The target is a bacterial PIN domain-containing protein.

Target sequence: MVMVFLDSNTIIYLSKELIEIETIFSDDEEYAVSVITYMEVLGYDFDSNEEREFIEELLSSLTIIYIDEAISNKVIELKKVVKIKLPDAIICATTILYNSVLITNDIRLKNIQELKLNLIGI

Starting antibody Fv, numbered sequentially along its heavy (H:) and light (L:) chains: VH: EVQLVQSGAEVKKPGSSVKVSCKASGYSFSNYGISWVRQAPGQGLEWMGEIRIRNGATYYAQKFQGRVTITADESTSTAYMELSSLRSEDTAVYYCARSFIVIPIGLAYWGQGTLVTVSS VL: NFMLTQPHSVSESPGKTVTISCTRSSGSINRRSLQWYQQRPGSAPTTVIYRGNKRPSGVPDRFSGSIDSSSNSASLTISGLKTEDEADYYCQSYDVSLKVMVFGGGTKLTVL

This is the structural model for those sequences.
Amino acid sequence: MVMVFLDSNTIIYLSKELIEIETIFSDDEEYAVSVITYMEVLGYDFDSNEEREFIEELLSSLTIIYIDEAISNKVIELKKVVKIKLPDAIICATTILYNSVLITNDIRLKNIQELKLNLIGI
Amino acid sequence: EVQLVQSGAEVKKPGSSVKVSCKASGYSFSNYGISWVRQAPGQGLEWMGEIRIRNGATYYAQKFQGRVTITADESTSTAYMELSSLRSEDTAVYYCARSFIVIPIGLAYWGQGTLVTVSS
Amino acid sequence: NFMLTQPHSVSESPGKTVTISCTRSSGSINRRSLQWYQQRPGSAPTTVIYRGNKRPSGVPDRFSGSIDSSSNSASLTISGLKTEDEADYYCQSYDVSLKVMVFGGGTKLTVL
């Protein structure tokens, strides 16, 4: 099963209406986030209660993938071959292990060979 | 193509129950919510409730709390609305509708409607 | 909970512009959660505006939506009015905190 993963910046951009929610979500895909994305987004200082509540509701409709031993081992492997911060490494490792696509605006992730990307512009 | 196909018209006696089905196709059923909206003859649209398919959460309008039950069967991609203790004022067209986005904030796709007539 | 109040009817001549209002009784009106539906007799509703000001594919650009926070209201504006625009129009909002969807009472648009 192929899922589509969203990173933290993508969800924050949706909350700011910098990208349209309809351009990210399609009818025939399933969507997920790493628990890292979940924590980073809900820890974000939103401008309003309405913005925060919208994003909380959005996250409640997505599959949340927690860190297990397989993800941990993949992170260690990735950090041996690319220079990458731990939060990004967890998101990328999770996406790879689920044979999924990551929606992101971070072009630096292109250098991760196993990672399938859907790069978005702002 | 997204489609919502509802069960056929029903005639019911007061005090009975009705269960309307809504079969979804053309999209990932678990990713969206389904709302039920009714419209009595010559009247406006009235929200009855919703179901979030992925986690099974249901929310009902206060007017229908205790009389309405909304369910879904993921294996058949079908949502159901059951309204009990029917009265003549429950005569209406009943619509199922799917949201624009994964959250059931606004409705994009509507079923064809199911007329339920409650008469003795 | 809250109510959405619309005028019962509006009328205007072909080629002119009409505006239908939708006022929220309590709590702040939210563009992200505000929709407009068109319903012709005998048919299911169809969406003409979603998230306050966006048009689904196939809806003419003469349909537009706006929010006025100071009056706690939304407006549907139809310019270049055509006889096929004669229908009932409903605003709808969803309160994410309360998990409640509310429809306005509907406005019958007559094109004279």

The structures and binding effects here are all model predictions, and experiments might show something different.

The first variant swaps H:Arg52 to Asn and, against the starting sequence, is predicted to be far worse. This CDR-H2 arginine forms a salt bridge with target Glu57, and with asparagine the binder cannot be placed reliably. A short, neutral amide probably lacks both the reach and the charge to hold that carboxylate.

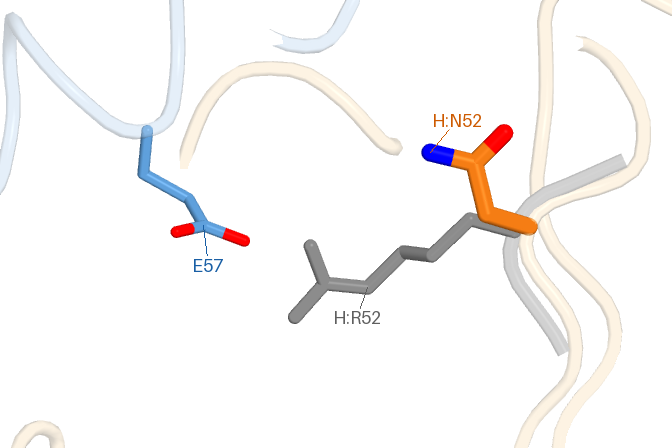
H:Arg52 to Asn, with the variant laid onto the parent's pose, the old side chain gray, the new one orange and target Glu57 blue. In every panel, a dashed line is a polar contact in that particular model; a bond that most other predictions lack is treated as absent in the text.

The computed verdict on L:Arg32 to Ser is that binding worsens. From CDR-L1, the arginine pairs with target Glu17, lies against Phe54 and hydrogen-bonds to the backbone of Ser15. Serine is presumably too small to span these partners, though the variant gives no dependable structure to check.

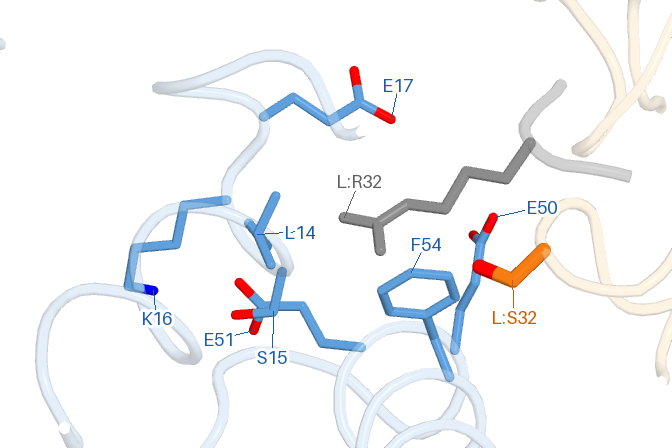
L:Arg32 to Ser, near target Ser15, Glu17, Glu50 and Phe54.

For L:Arg51 to Lys, the takeaway is that predicted binding holds steady. The CDR-L2 arginine bridges to target Glu17 and Glu22, whereas lysine finds Glu20. With several glutamates close together, either cation can apparently find a partner. The parent sequence keeps its arginine.

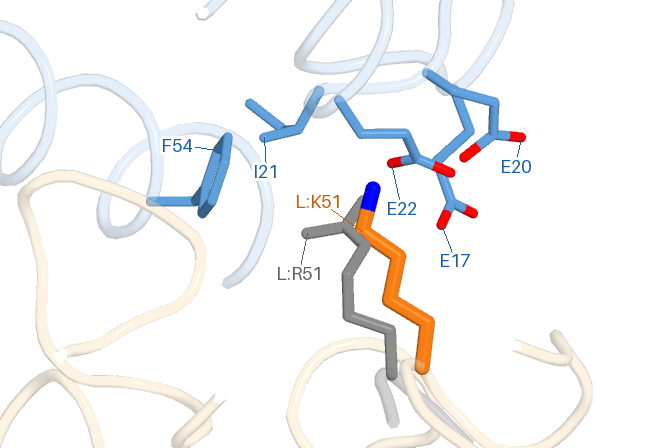
L:Arg51 to Lys, among target Glu17, Glu20 and Glu22.

Swapping H:Arg52 to Met together with L:Lys99 to Asn appears highly detrimental to modelled binding. Both original residues form salt bridges with target Glu57, and without them no convincing complex emerges. Losing positive charge around that glutamate is a plausible cause, but the two swaps' shares cannot be separated.

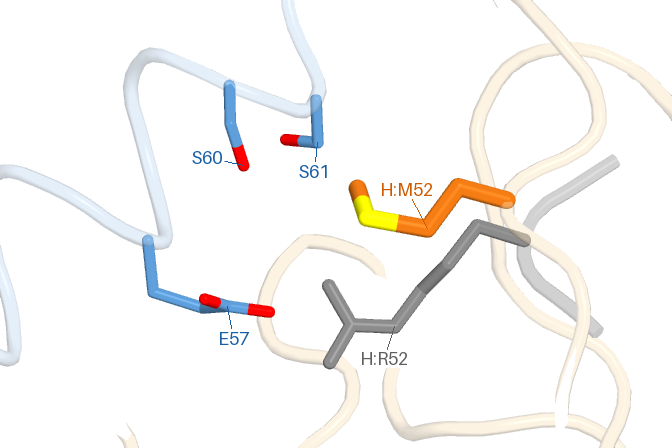
H:Arg52 to Met, with target Glu57, Ser60 and Ser61.

With L:Val96 to His, predicted affinity seems higher than that of the parent sequence. In CDR-L3, histidine rests against target Glu53 and Glu57 just as valine does, and a polar ring may suit these acidic neighbours better than a hydrocarbon. Other contacts shift too: H:Arg52 gains a hydrogen bond to target Ser60, H:Ile105 moves from target Phe54 to Glu57, and L:Arg51 lets go of target Glu17. This variant becomes the parent sequence.

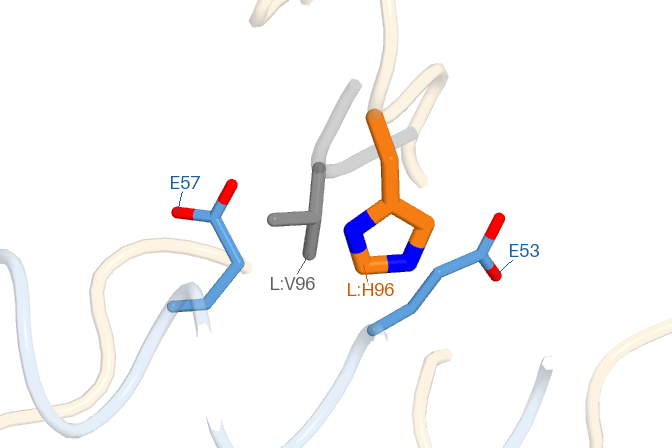
L:Val96 to His beside target Glu53 and Glu57, with the old binder laid onto the new pose.

Set against that new parent, L:Lys54 to His is predicted to be worse. The CDR-L2 lysine has a salt bridge to target Glu20, while histidine only grazes Glu20 and Glu22. Being shorter and mostly uncharged, it is probably a poor stand-in. Farther away, H:Ile103 also loses its contact with target Leu58.

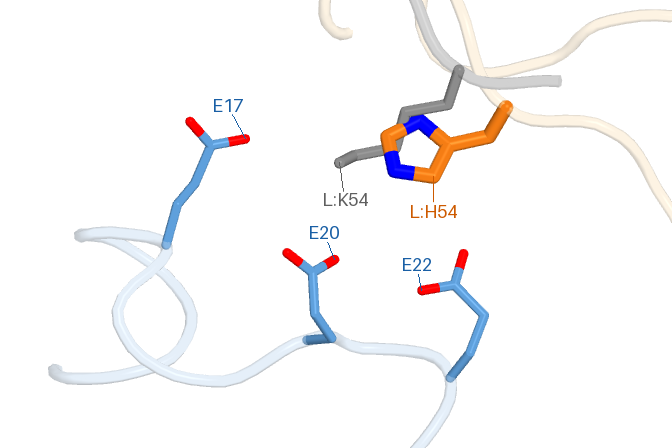
L:Lys54 to His, with target Glu17, Glu20 and Glu22.

On L:Arg31 to Gly, the verdict is a large drop in predicted binding. The arginine makes a salt bridge with target Glu17 and a backbone hydrogen bond to target Glu50, while the glycine variant has no well-defined placement. Glycine removes the charge and may also loosen CDR-L1, and either could contribute.

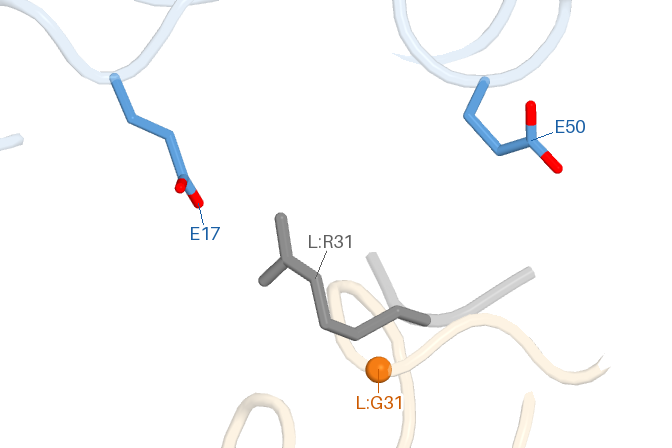
L:Arg31 to Gly, with target Glu17 and Glu50.

The upshot of H:Arg52 to Lys combined with L:His96 to Arg is that modelled binding deteriorates sharply. In the parent sequence, H:Arg52 engages target Glu57 and Ser60, and L:His96 sits against target Glu53 and Glu57. The variant's geometry is too uncertain to read. Lysine may miss the guanidinium's hydrogen bonds, or the new arginine may fit badly; in either case, positive charge alone seems insufficient here.

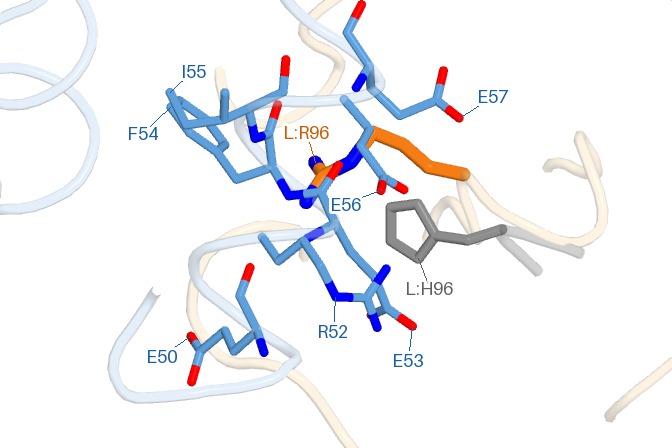
L:His96 to Arg near target Glu53, Phe54 and Glu57, with the variant laid onto the parent's pose.

H:Asn31 to Gly appears inconsequential for predicted binding. The CDR-H1 asparagine hydrogen-bonds to the backbone of target Glu29, and glycine makes no lasting contact. Its neighbours may compensate, as H:Ser30 picks up a hydrogen bond to target Glu30 and H:Tyr32 one to the backbone of target Ser26. The swap is not carried forward.

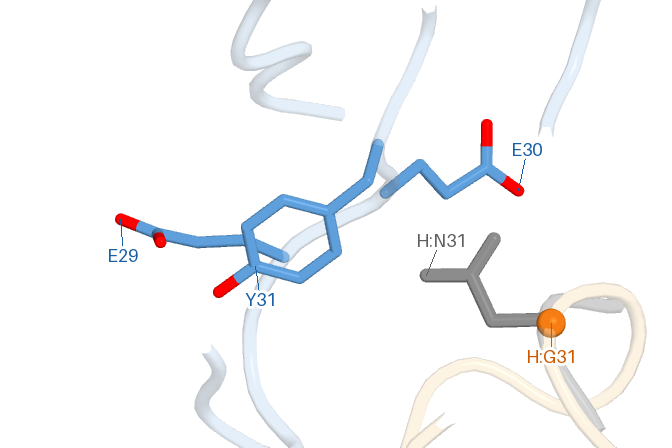
H:Asn31 to Gly, alongside target Glu29, Glu30 and Tyr31.

The variant pairing H:Pro104 to Ser with L:Arg51 to Phe seemingly has a higher computed affinity than the parent sequence. In CDR-H3, proline only brushes target Glu57 and Ser61, whereas serine settles against Glu57. The phenylalanine gives up arginine's salt bridge to target Glu22, keeps the contact with Ile21 and adds Glu17 and Phe54. This comparison alone cannot say which swap helps, and both enter the parent sequence.

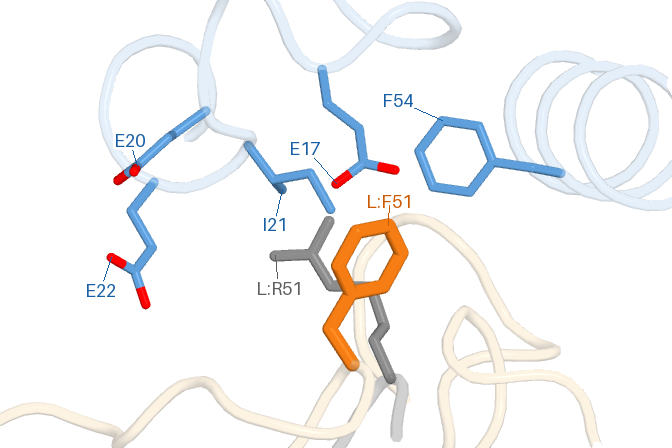
L:Arg51 to Phe, with target Glu17, Ile21, Glu22 and Phe54.

Relative to this parent, H:Ile101 to Asn comes out worse in the prediction. The CDR-H3 isoleucine nestles against target Phe25, Leu58 and Ser61, with a backbone hydrogen bond to Ser61. Asparagine touches target Ile21 instead. The likely explanation is that a polar amide is a poor match for the greasy surface of target Phe25 and Leu58.

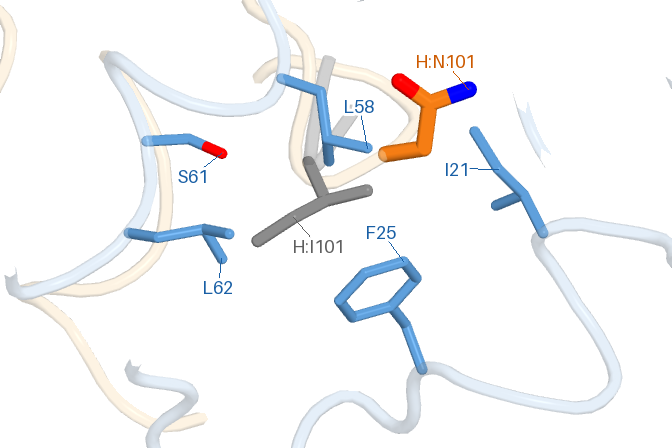
H:Ile101 to Asn, with target Ile21, Phe25, Leu58 and Ser61.

For L:Phe51 to Arg, which restores the starting residue, the modelled verdict is improved binding. The ring's packing against target Glu17, Ile21 and Phe54 gives way to close contact and a salt bridge with Glu17. Together with the lysine result, this suggests that the position prefers a cation. Meanwhile H:Ser104 now hydrogen-bonds to target Glu57 through both backbone and side chain, and H:Arg52 loses its salt bridge there. This variant becomes the parent sequence. It differs from the earlier L:His96 parent only by H:Ser104, so the serine evidently accounts for the gain from the paired swaps.

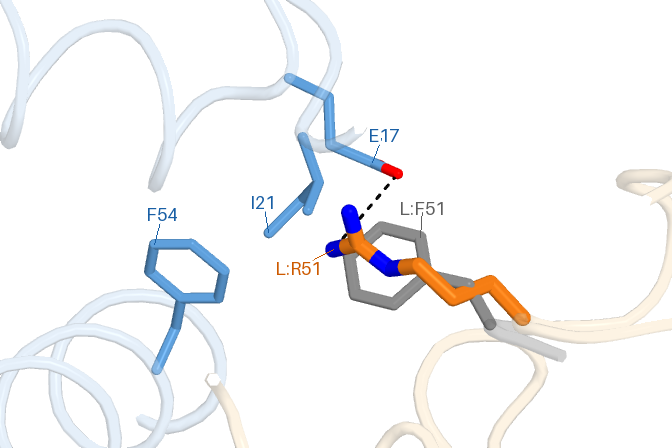
L:Phe51 to Arg, with target Glu17, Ile21 and Phe54.

The takeaway for H:Ser28 to Leu plus L:Arg32 to Ser is that predicted binding deteriorates. Leucine keeps the contact with target Glu30, reaches Met1 and makes a main-chain hydrogen bond with Asp27. The light-chain serine, however, loses arginine's hydrogen bond to target Ser15 and scarcely reaches Glu17 and Glu50. Since that swap is also unfavourable alone in the starting sequence, it is the likelier cause.

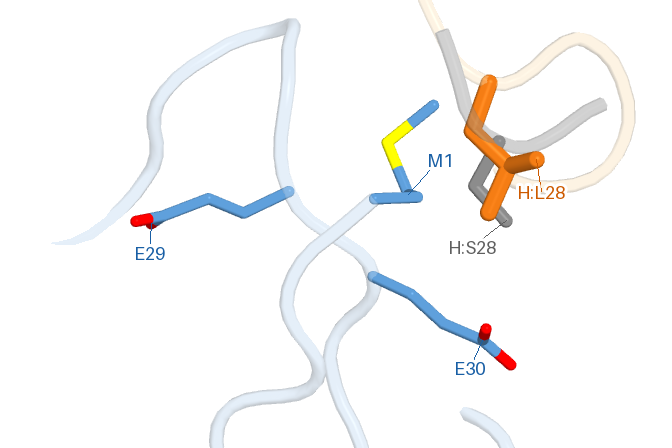
H:Ser28 to Leu, with target Met1, Glu29 and Glu30.

With H:Tyr109 to Lys, expected affinity seems about the same as the parent's. The CDR-H3 tyrosine leans on target Asp27 and hydrogen-bonds to it, while lysine makes only glancing contact despite its complementary charge. Perhaps the salt bridge from H:Arg98 already satisfies that aspartate. The tyrosine stays.

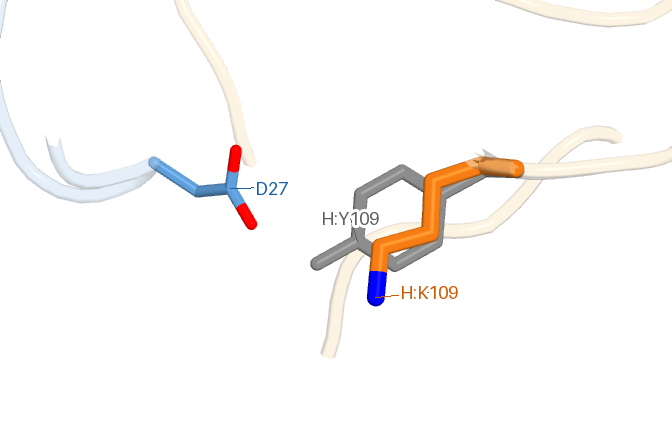
H:Tyr109 to Lys, with target Asp27.

The best design overall carries L:Val96 to His and H:Pro104 to Ser. It is predicted to bind far better than the start, and its interface is modelled with confidence.

Final sequence: VH: EVQLVQSGAEVKKPGSSVKVSCKASGYSFSNYGISWVRQAPGQGLEWMGEIRIRNGATYYAQKFQGRVTITADESTSTAYMELSSLRSEDTAVYYCARSFIVISIGLAYWGQGTLVTVSS VL: NFMLTQPHSVSESPGKTVTISCTRSSGSINRRSLQWYQQRPGSAPTTVIYRGNKRPSGVPDRFSGSIDSSSNSASLTISGLKTEDEADYYCQSYDHSLKVMVFGGGTKLTVL

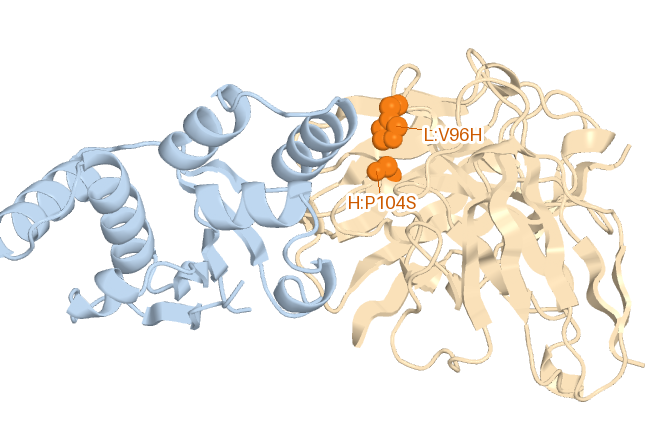
The whole final complex, with the target pale blue, the binder pale orange and the changed side chains, L:His96 and H:Ser104, as orange spheres.

The predictions favour a binder that meets this acidic surface with well-placed cations and covers its hydrophobic patch with aliphatic side chains. Around target Glu17 and Glu20, that means arginines at L:31 and L:32, arginine or lysine at L:51, and lysine at L:54. Over target Phe25 and Leu58, it means a nonpolar residue such as H:Ile101, with H:Val102 and H:Ile105 extending the cover to target Phe54 and Ile21.

At target Glu57, the predictions favour compact hydrogen-bonding residues, serine at H:104 and histidine at L:96. H:Arg52 is worth keeping too: every variant replacing it fares far worse, although all of those have proline at H:104, and its salt bridge is absent from the final model. H:31 and H:109 look more tolerant. The changes to avoid are trading the interface cations for short or neutral residues, putting a polar side chain on the hydrophobic patch, and assuming that extra positive charge will help wherever it goes.